# Tuning a minibinder against a Knr4/Smi1-like protein

The target was a Knr4/Smi1-like domain-containing protein from Pseudomonadota.

Target sequence: MEAAEAELGRTLPKSFVAWLLLNNGRSLGALVVFPVFDARNPRKTWDSIVRHVNEDWRAWRDTLAEAPVDLSGLLPFAEFGTGDYYCFDYRRLGVTGEPVVVRWSHETGETVHVAEDFAAFLAIRDRVAG

Starting sequence of the 84-residue minibinder: MSEEEEEKELEKFMRAIMDPNISLEDLEKILRRLLRFLRKQKRQGLKNKKLYRKALRLFLMAKNKFRKYAPDEFFDFFAELFNQ

Modelled complex:
């Protein structure tokens, strides 16, 4: 966790860290949740948050370099194969003091509010009638 | 290669990626071709951003399909792919 936070220049939300301690490298159905790289399990953690920030998400952002969109508070943590990303938005903190979750559009660079924090995001994703 | 020919090639890749019976070998070839294409477009200044974004979507789709098809090979292939 500490190495990734140092590279990112920000702390990860506590609820997300708690989830990663049990689930690092796991997906949620079609949703690919980015792990923190762990050299003890490189096969499951290579495609990390840091890699996405520096590579895949950076490539999308490069197509939008001229758009007047403020991306300064966003940290992508998941994607679902369309080019759009779920991001923590550190410009807005929920009731728990953690950043809210937004969906970032690869087409426009704009965001749509999704949840008050990561824990609320998981509750939405897990609300499937059994 | 003209923009028209490049669009046709990307459409071929899309059909192949969408094929549920695509071989891992063919998926690997498509991923290598897409990465070369993306790097070429960036070196040339991203003059056709729509085409670049289409190729990015296809690369992501193929990457996710590879992860599902061959999770044990994912690290070795992608680490090698990006290391060249």
């Amino acid at each position: 966790m500490e190495a990734a936070e140092a590279e990112l220049g920000r702390t990860l939300p506590k609820s997300f860290v708690a989830w990663l301690l049990l689930n690092n490298g796991r997906s949620l159905g079609a949703l690919v949740v980015f792990p923190v790289f762990d050299a003890r399990n490189p096969r499951k953690t290579w495609d990390s948050i840091v890699r996405h920030v520096n590579e895949d998400w950076r490539a999308w952002r490069d197509t939008l370099a001229e758009a007047p969109v403020d991306l300064s508070g966003l940290l992508p943590f998941a994607e679902f194969g369309t080019g759009d990303y779920y991001c923590f938005d550190y410009r807005r903190l929920g009731v728990t003091g953690e950043p809210v979750v937004v969906r970032w559009s690869h087409e426009t660079g704009e965001t749509v509010h999704v949840a008050e924090d990561f824990a609320a995001f998981l509750a939405i994703r897990d609300r499937v009638a059994g | 290669m003209s923009e028209e020919e490049e669009e046709k090639e990307l459409e071929k890749f899309m059909r192949a990626i969408m094929d549920p019976n695509i071989s891992l070998e063919d998926l690997e070839k498509i991923l290598r071709r897409l990465l070369r294409f993306l790097r070429k477009q960036k070196r040339q200044g991203l003059k056709n951003k729509k085409l670049y974004r289409k190729a990015l979507r296809l690369f992501l789709m193929a990457k996710n399909k590879f992860r599902k098809y061959a999770p044990d090979e994912f690290f070795d292939f992608f680490a090698e792919l990006f290391n060249q």

All structures and binding outcomes here were computed predictions, and none was measured.

## The end of helix 4 and the helix 2 scaffold

Round 1 put tyrosine in place of Phe82, near the end of the binder's helix 4, and predicted binding became stronger. The phenylalanine had rested against the target's Trp46. Tyrosine kept that contact, reached target Glu55 and formed a hydrogen bond to target Asp56, so the added hydroxyl probably suited a spot where an aromatic surface met an acidic one. Elsewhere, binder Arg53 gained a hydrogen bond to the backbone of target His106. This variant became the parent sequence.

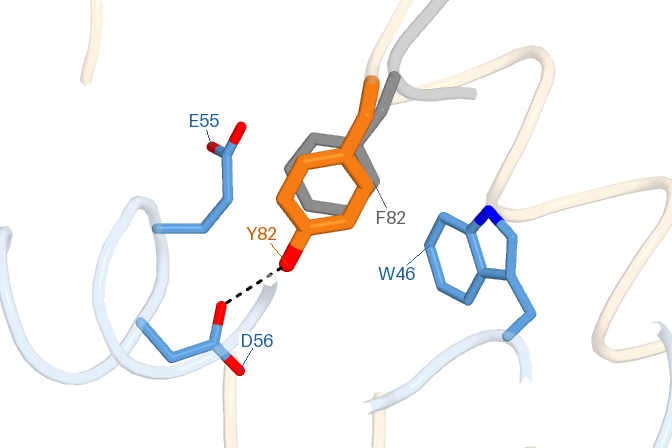
Tyrosine (orange) in place of binder Phe82 (gray), with target Trp46, Glu55 and Asp56 (blue). Throughout, dashed lines are the polar contacts of just the one model drawn; a bond that most other predictions lack is treated as absent in the text.

In round 2, lysine in place of Leu35 on binder helix 2 gave stronger predicted binding. Neither side chain made a lasting contact with the target. At the interface, binder Tyr82 settled against target Asp56 while binder Leu60 drew away from it, but these shifts did not clearly explain the gain. Lys35 joined Tyr82 in the parent sequence.

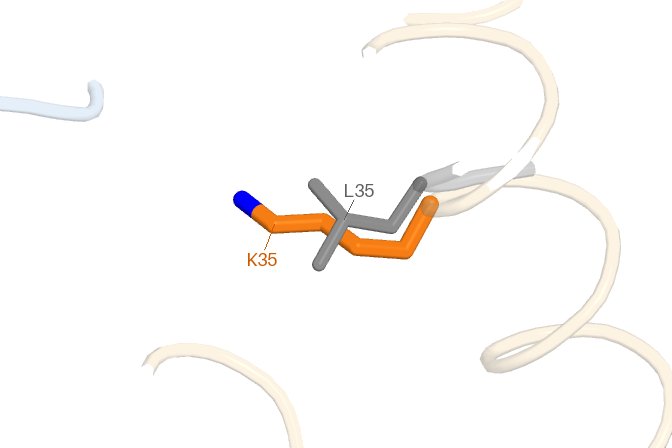
Lysine in place of binder Leu35, with no target residue near enough to be drawn.

## Helix 3 and the surface around target Trp60

Round 3 tried leucine in place of Arg53 on binder helix 3, and predicted binding was weaker. Arginine had lain across target Trp60 and Thr63 and hydrogen-bonded to the threonine. Leucine still covered both and added target Leu64, but could not make the hydrogen bond. Among other rearrangements, binder Asn64 traded its hydrogen bond to target Glu79 for contact with target Gly81, and binder Leu46 left target Asp62. A shorter, branched side chain may have seated the helix less well, and the mutation was dropped.

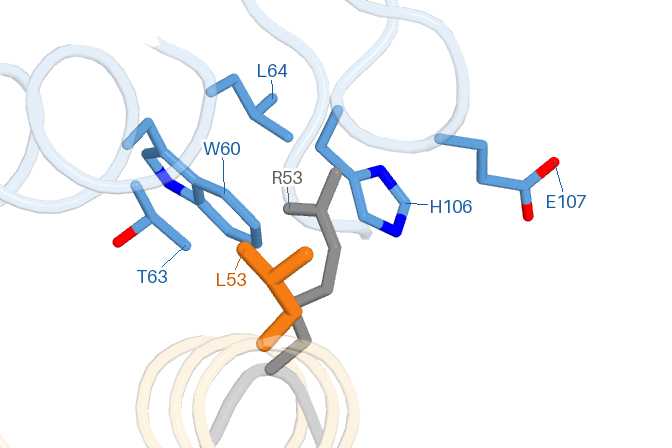
Leucine in place of binder Arg53, with target Trp60, Thr63, Leu64, His106 and Glu107.

Round 4 combined aspartate in place of Leu56 with glutamate in place of Lys63, both on binder helix 3. Predicted binding was far weaker. In the parent sequence, Leu56 had nestled against target Ala59 and Trp60, and Lys63 had formed salt bridges with target Asp47 and Asp56. The variant could not be placed reliably on the target, so its contacts were unknown. A charge on a nonpolar patch and an acid facing other acids were both plausible penalties, but their effects could not be separated. Neither mutation was kept.

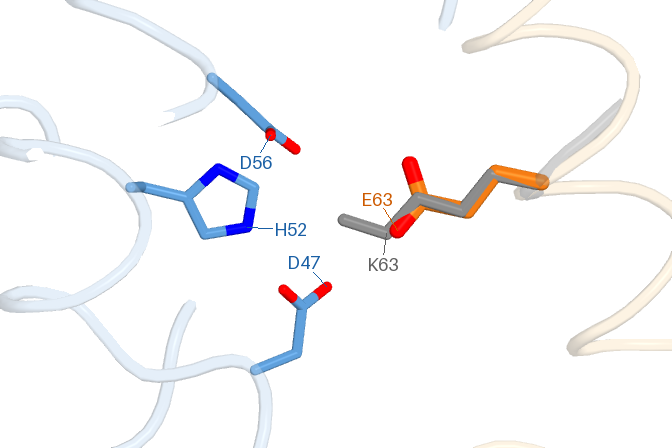
Glutamate in place of binder Lys63, with the variant laid onto the parent's pose beside target Asp47, His52 and Asp56.

With serine in place of Leu60 on binder helix 3 and leucine in place of Phe74 on helix 4, round 5 made predicted binding much weaker. Leu60 had only grazed target Trp60, and serine made similarly faint contact with target Glu79 and Gly81. Phe74, however, had sat against target Trp46 and Asp47, whereas leucine merely brushed target Arg43. Binder Ala79 also lost target Trp46, and binder Tyr82 eased off target Asp56. The missing ring looked the likelier cause, though the paired mutations left that unproven. The parent sequence stood.

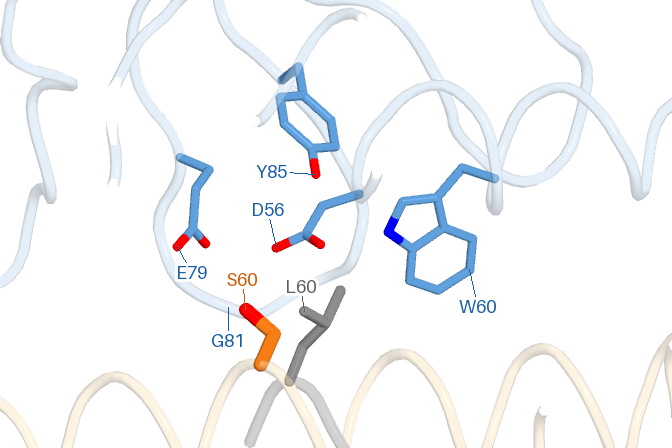
Serine in place of binder Leu60, with target Asp56, Trp60, Glu79, Gly81 and Tyr85.

Round 6 put arginine in place of Lys49, early in binder helix 3, and predicted binding was essentially unchanged. Lysine had leaned on target Thr63, and arginine did the same while extending to target Ala65. One long, basic side chain apparently served as well as the other, and Lys49 stayed.

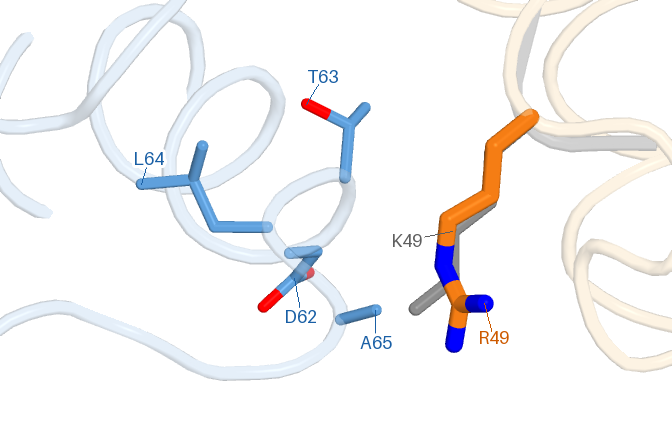
Arginine in place of binder Lys49, with target Asp62, Thr63, Leu64 and Ala65.

Phenylalanine in place of binder Leu60, in round 7, left predicted binding about the same. The ring made fuller contact with target Trp60 than leucine had, and also met target Asp56. Filling this space brought no evident benefit, perhaps because part of the newly covered surface was acidic. The parent sequence kept its leucine.

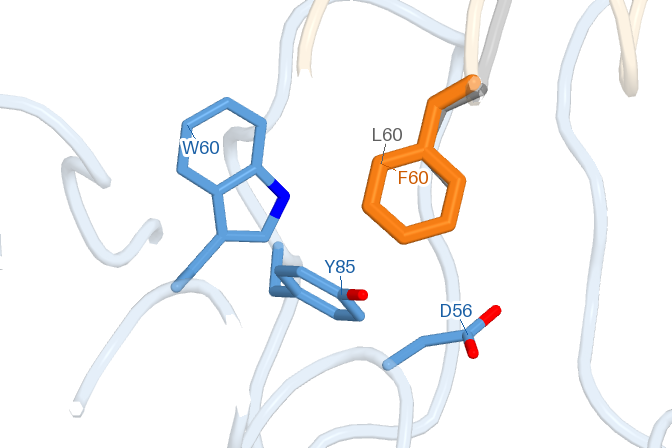
Phenylalanine in place of binder Leu60, with target Asp56, Trp60 and Tyr85.

## The patches around target Asp62 and Trp46

In round 8, alanine went in place of Lys42 on binder helix 2, with no real change in predicted binding. The lysine's salt bridge to target Asp62 disappeared and alanine found no steady partner, while binder Leu60 regained contact with target Asp56. Ion pairs often contribute little when water can solvate the separated charges, which may have been the case here. The mutation was not carried forward.

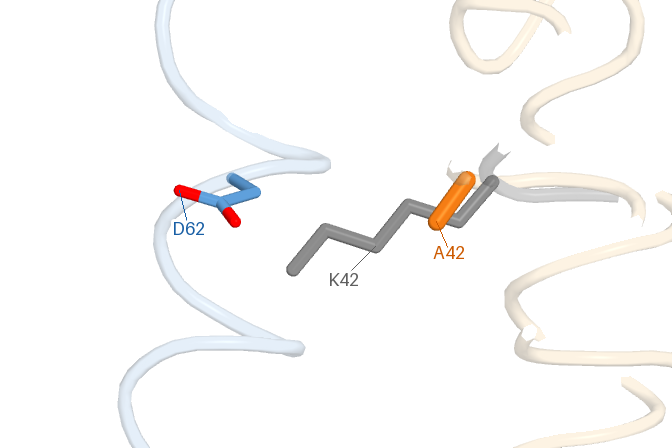
Alanine in place of binder Lys42, with target Asp62.

Round 9 changed binder helix 4, with methionine in place of Phe75 and asparagine in place of Phe78, and predicted binding came out weaker. Phe75 had covered target Pro42, Arg43 and Trp46; methionine held on to Arg43 and picked up target Lys44, but lost the proline and tryptophan. Asn78 still touched target Trp46, as Phe78 had, though with a smaller, polar group. Binder Phe74 also came off Trp46, and on helix 3, Lys63 lost its salt bridge to target Asp47 and Asn64 its hydrogen bond to target Glu79. One or both rings probably helped position the whole binder, and both were retained.

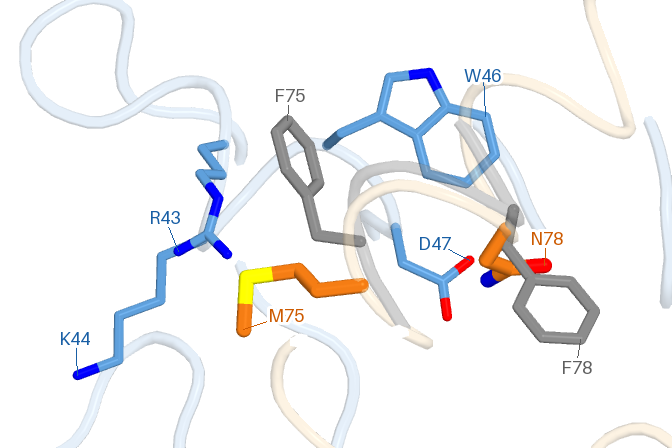
Methionine in place of binder Phe75 and asparagine in place of Phe78, with the old binder laid onto the new pose beside target Arg43, Lys44, Trp46 and Asp47.

Round 10 paired arginine in place of Lys42 on binder helix 2 with methionine in place of Arg53 on helix 3. Predicted binding held about level. Arg42 preserved the salt bridge to target Asp62 but came near the like charge of target Arg58. Met53 lay against target Trp60, Thr63 and His106 without the old hydrogen bond to Thr63. Set beside the leucine of round 3, this suggested that a long, flexible side chain mattered more at position 53 than charge or hydrogen bonding, although the two mutations could have offset each other. Neither was adopted.

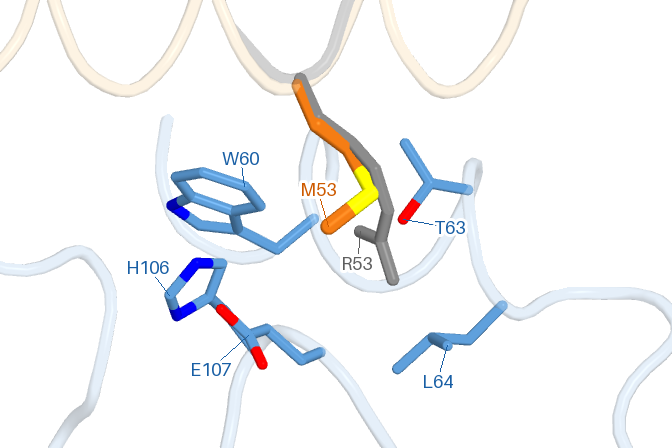
Methionine in place of binder Arg53, with target Trp60, Thr63, Leu64, His106 and Glu107.

## Helix 4 against target Arg43 and Trp46

For round 11, the binder carried aspartate in place of Met14 on helix 1 and glutamate in place of Phe74 on helix 4, and predicted binding was far weaker. Position 14 had no steady contact with the target before or after. Glu74 gave up the ring's contacts with target Trp46 and Asp47, and binder Asn64 lost its hydrogen bond to target Glu79. A carboxylate was probably a poor neighbor for a tryptophan and an aspartate, though Asp14 might also have disturbed the binder's own fold. Both mutations were discarded.

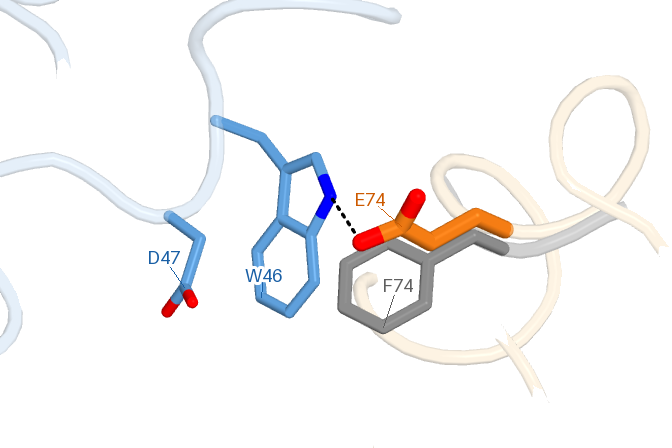
Glutamate in place of binder Phe74, with target Trp46 and Asp47.

Round 12 introduced glutamate in place of Gln44 on binder helix 2 and tyrosine in place of Phe75 on helix 4. Predicted binding hardly moved. Neither side chain at binder position 44 engaged the target, and Tyr75 covered target Pro42, Arg43 and Trp46 just as phenylalanine had. The hydroxyl seemed to be tolerated but, unlike that of binder Tyr82, found no hydrogen-bond partner on the target. The parent sequence was left alone.

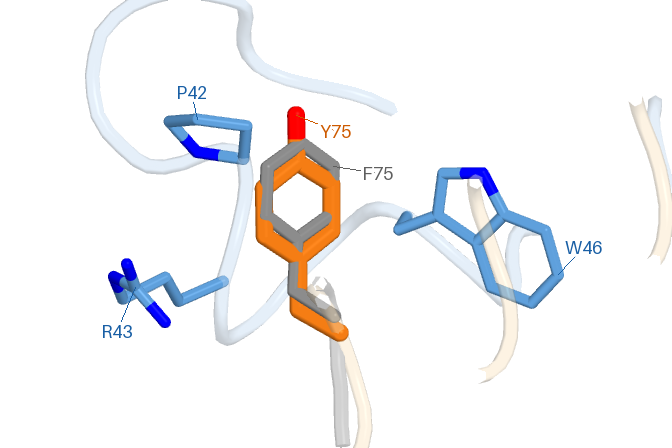
Tyrosine in place of binder Phe75, with target Pro42, Arg43 and Trp46.

Isoleucine in place of Phe74 and glutamate in place of Asp76, both on binder helix 4, gave much weaker predicted binding in round 13. Glu76 maintained the aspartate's salt bridge to target Arg43, whereas Ile74 lost target Asp47 and scarcely reached Trp46. That pointed to position 74, where a short, branched side chain presumably could not replace the broad face of a ring. The pair was set aside.

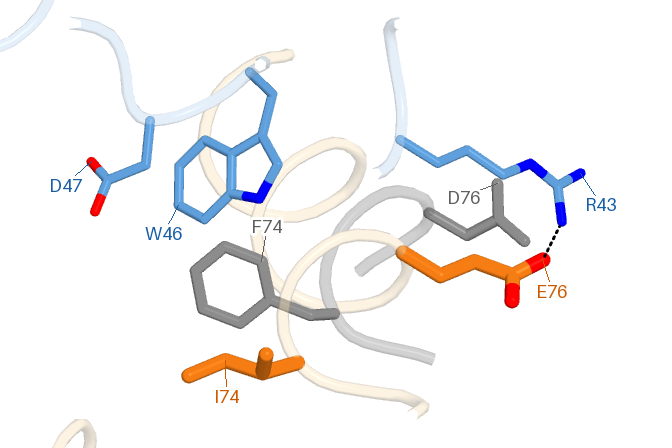
Isoleucine in place of binder Phe74 and glutamate in place of Asp76, with target Arg43, Trp46 and Asp47.

## The target loops facing helices 3 and 4

Round 14 put tyrosine in place of Asn64 on binder helix 3 and valine in place of Ala79 on helix 4, and predicted binding was stronger. Asn64 had hydrogen-bonded to target Glu79. Tyrosine instead bonded to the backbone of target Ala30 and laid its ring against target Val32, Phe80 and Gly81. Val79 touched target Trp46 as alanine had, with more nonpolar surface to offer.

Nearby, binder Lys68 gained a hydrogen bond to the backbone of target Gly29, and binder Arg57 and Leu60 met target His106 and Asp56, respectively. Binder Leu46 left target Asp62, and binder Tyr82 no longer pressed against target Asp56. The new contacts suggested Tyr64 as the main contributor, but neither mutation was tested alone. Both entered the parent sequence.

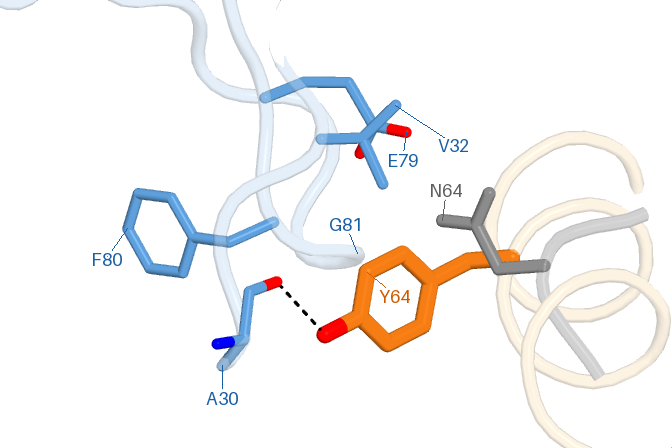
Tyrosine in place of binder Asn64, with target Ala30, Val32, Glu79, Phe80 and Gly81.

In round 15, aspartate in place of Phe75 on binder helix 4 led to weaker predicted binding. Aspartate stayed against target Arg43 and Trp46, even adding a hydrogen bond to the tryptophan and a salt bridge to target Lys44, but it lost target Pro42. Binder Asp72 also lost its backbone hydrogen bond to target Arg43, and binder Lys42 and Arg57 let go of target Asp62 and His106, respectively. The new polar contacts probably could not repay the loss of the ring and the cost of stripping water from a carboxylate. Phe75 remained.

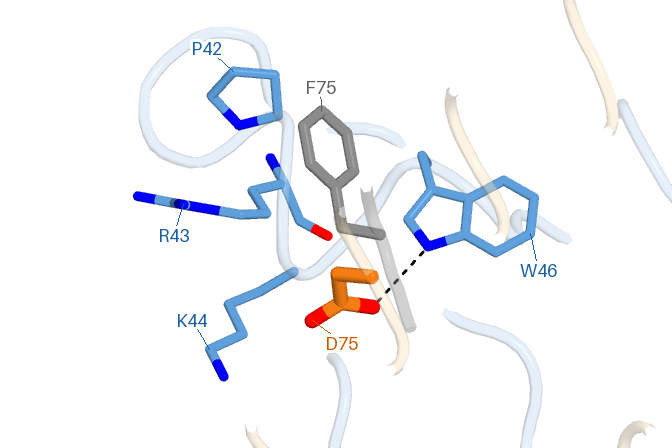
Aspartate in place of binder Phe75, with target Pro42, Arg43, Lys44 and Trp46.

Round 16 tested serine in place of Asp76 on binder helix 4, and predicted binding was much as before. The salt bridge to target Arg43 gave way to a glancing contact, suggesting that this ion pair added little. The mutation was not taken up.

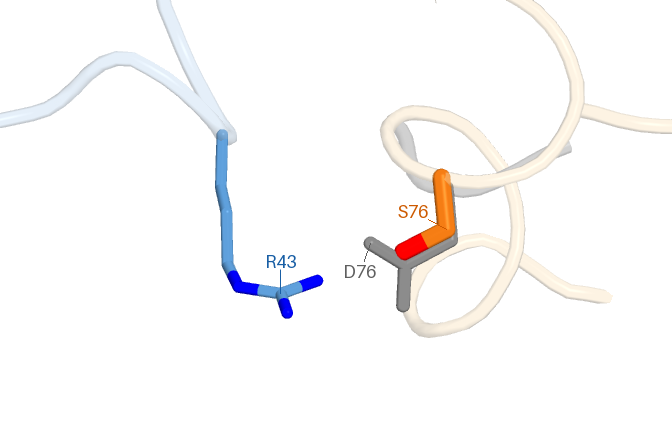
Serine in place of binder Asp76, with target Arg43.

## The whole interface

The best design was the parent sequence from round 14, carrying Lys35, Tyr64, Val79 and Tyr82. Its predicted binding was far stronger than that of the starting design, and its interface was modelled with confidence.

Final sequence: MSEEEEEKELEKFMRAIMDPNISLEDLEKILRRLKRFLRKQKRQGLKNKKLYRKALRLFLMAKYKFRKYAPDEFFDFFVELYNQ

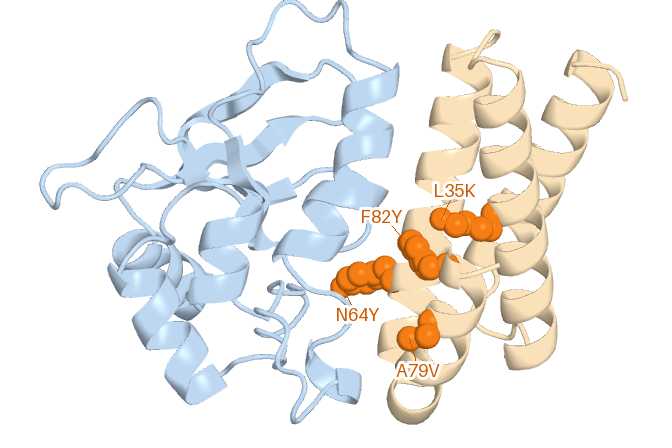
The final complex, with the target in pale blue, the binder in pale orange and the side chains that differ from the start as orange spheres.

The predictions favored a binder that surrounded target Trp46 with aromatic and nonpolar side chains from helix 4: Phe74, phenylalanine or tyrosine at 75, Phe78 and Val79, with Tyr82 adding a hydrogen bond to target Asp56. Every variant lacking Phe74 had far weaker predicted binding, although each carried a second mutation.

On binder helix 3, they favored a long, flexible side chain at 53 and a nonpolar Leu56 against target Trp60, a basic Lys63 facing target Asp47 and Asp56, and Tyr64 reaching toward target Ala30 and Phe80. The evidence for binder positions 56, 63, 64, 78 and 79 came only from paired mutations. Lys35 was preferred for reasons the contacts left unclear, while larger side chains at 49 and 60 and the salt bridges from 42 and 76 made little difference. The changes to avoid, by these predictions, were swapping the rings of helix 4 for aliphatic or polar side chains, putting leucine at 53, and introducing acids against the target's tryptophans or beside its Asp47 and Asp56.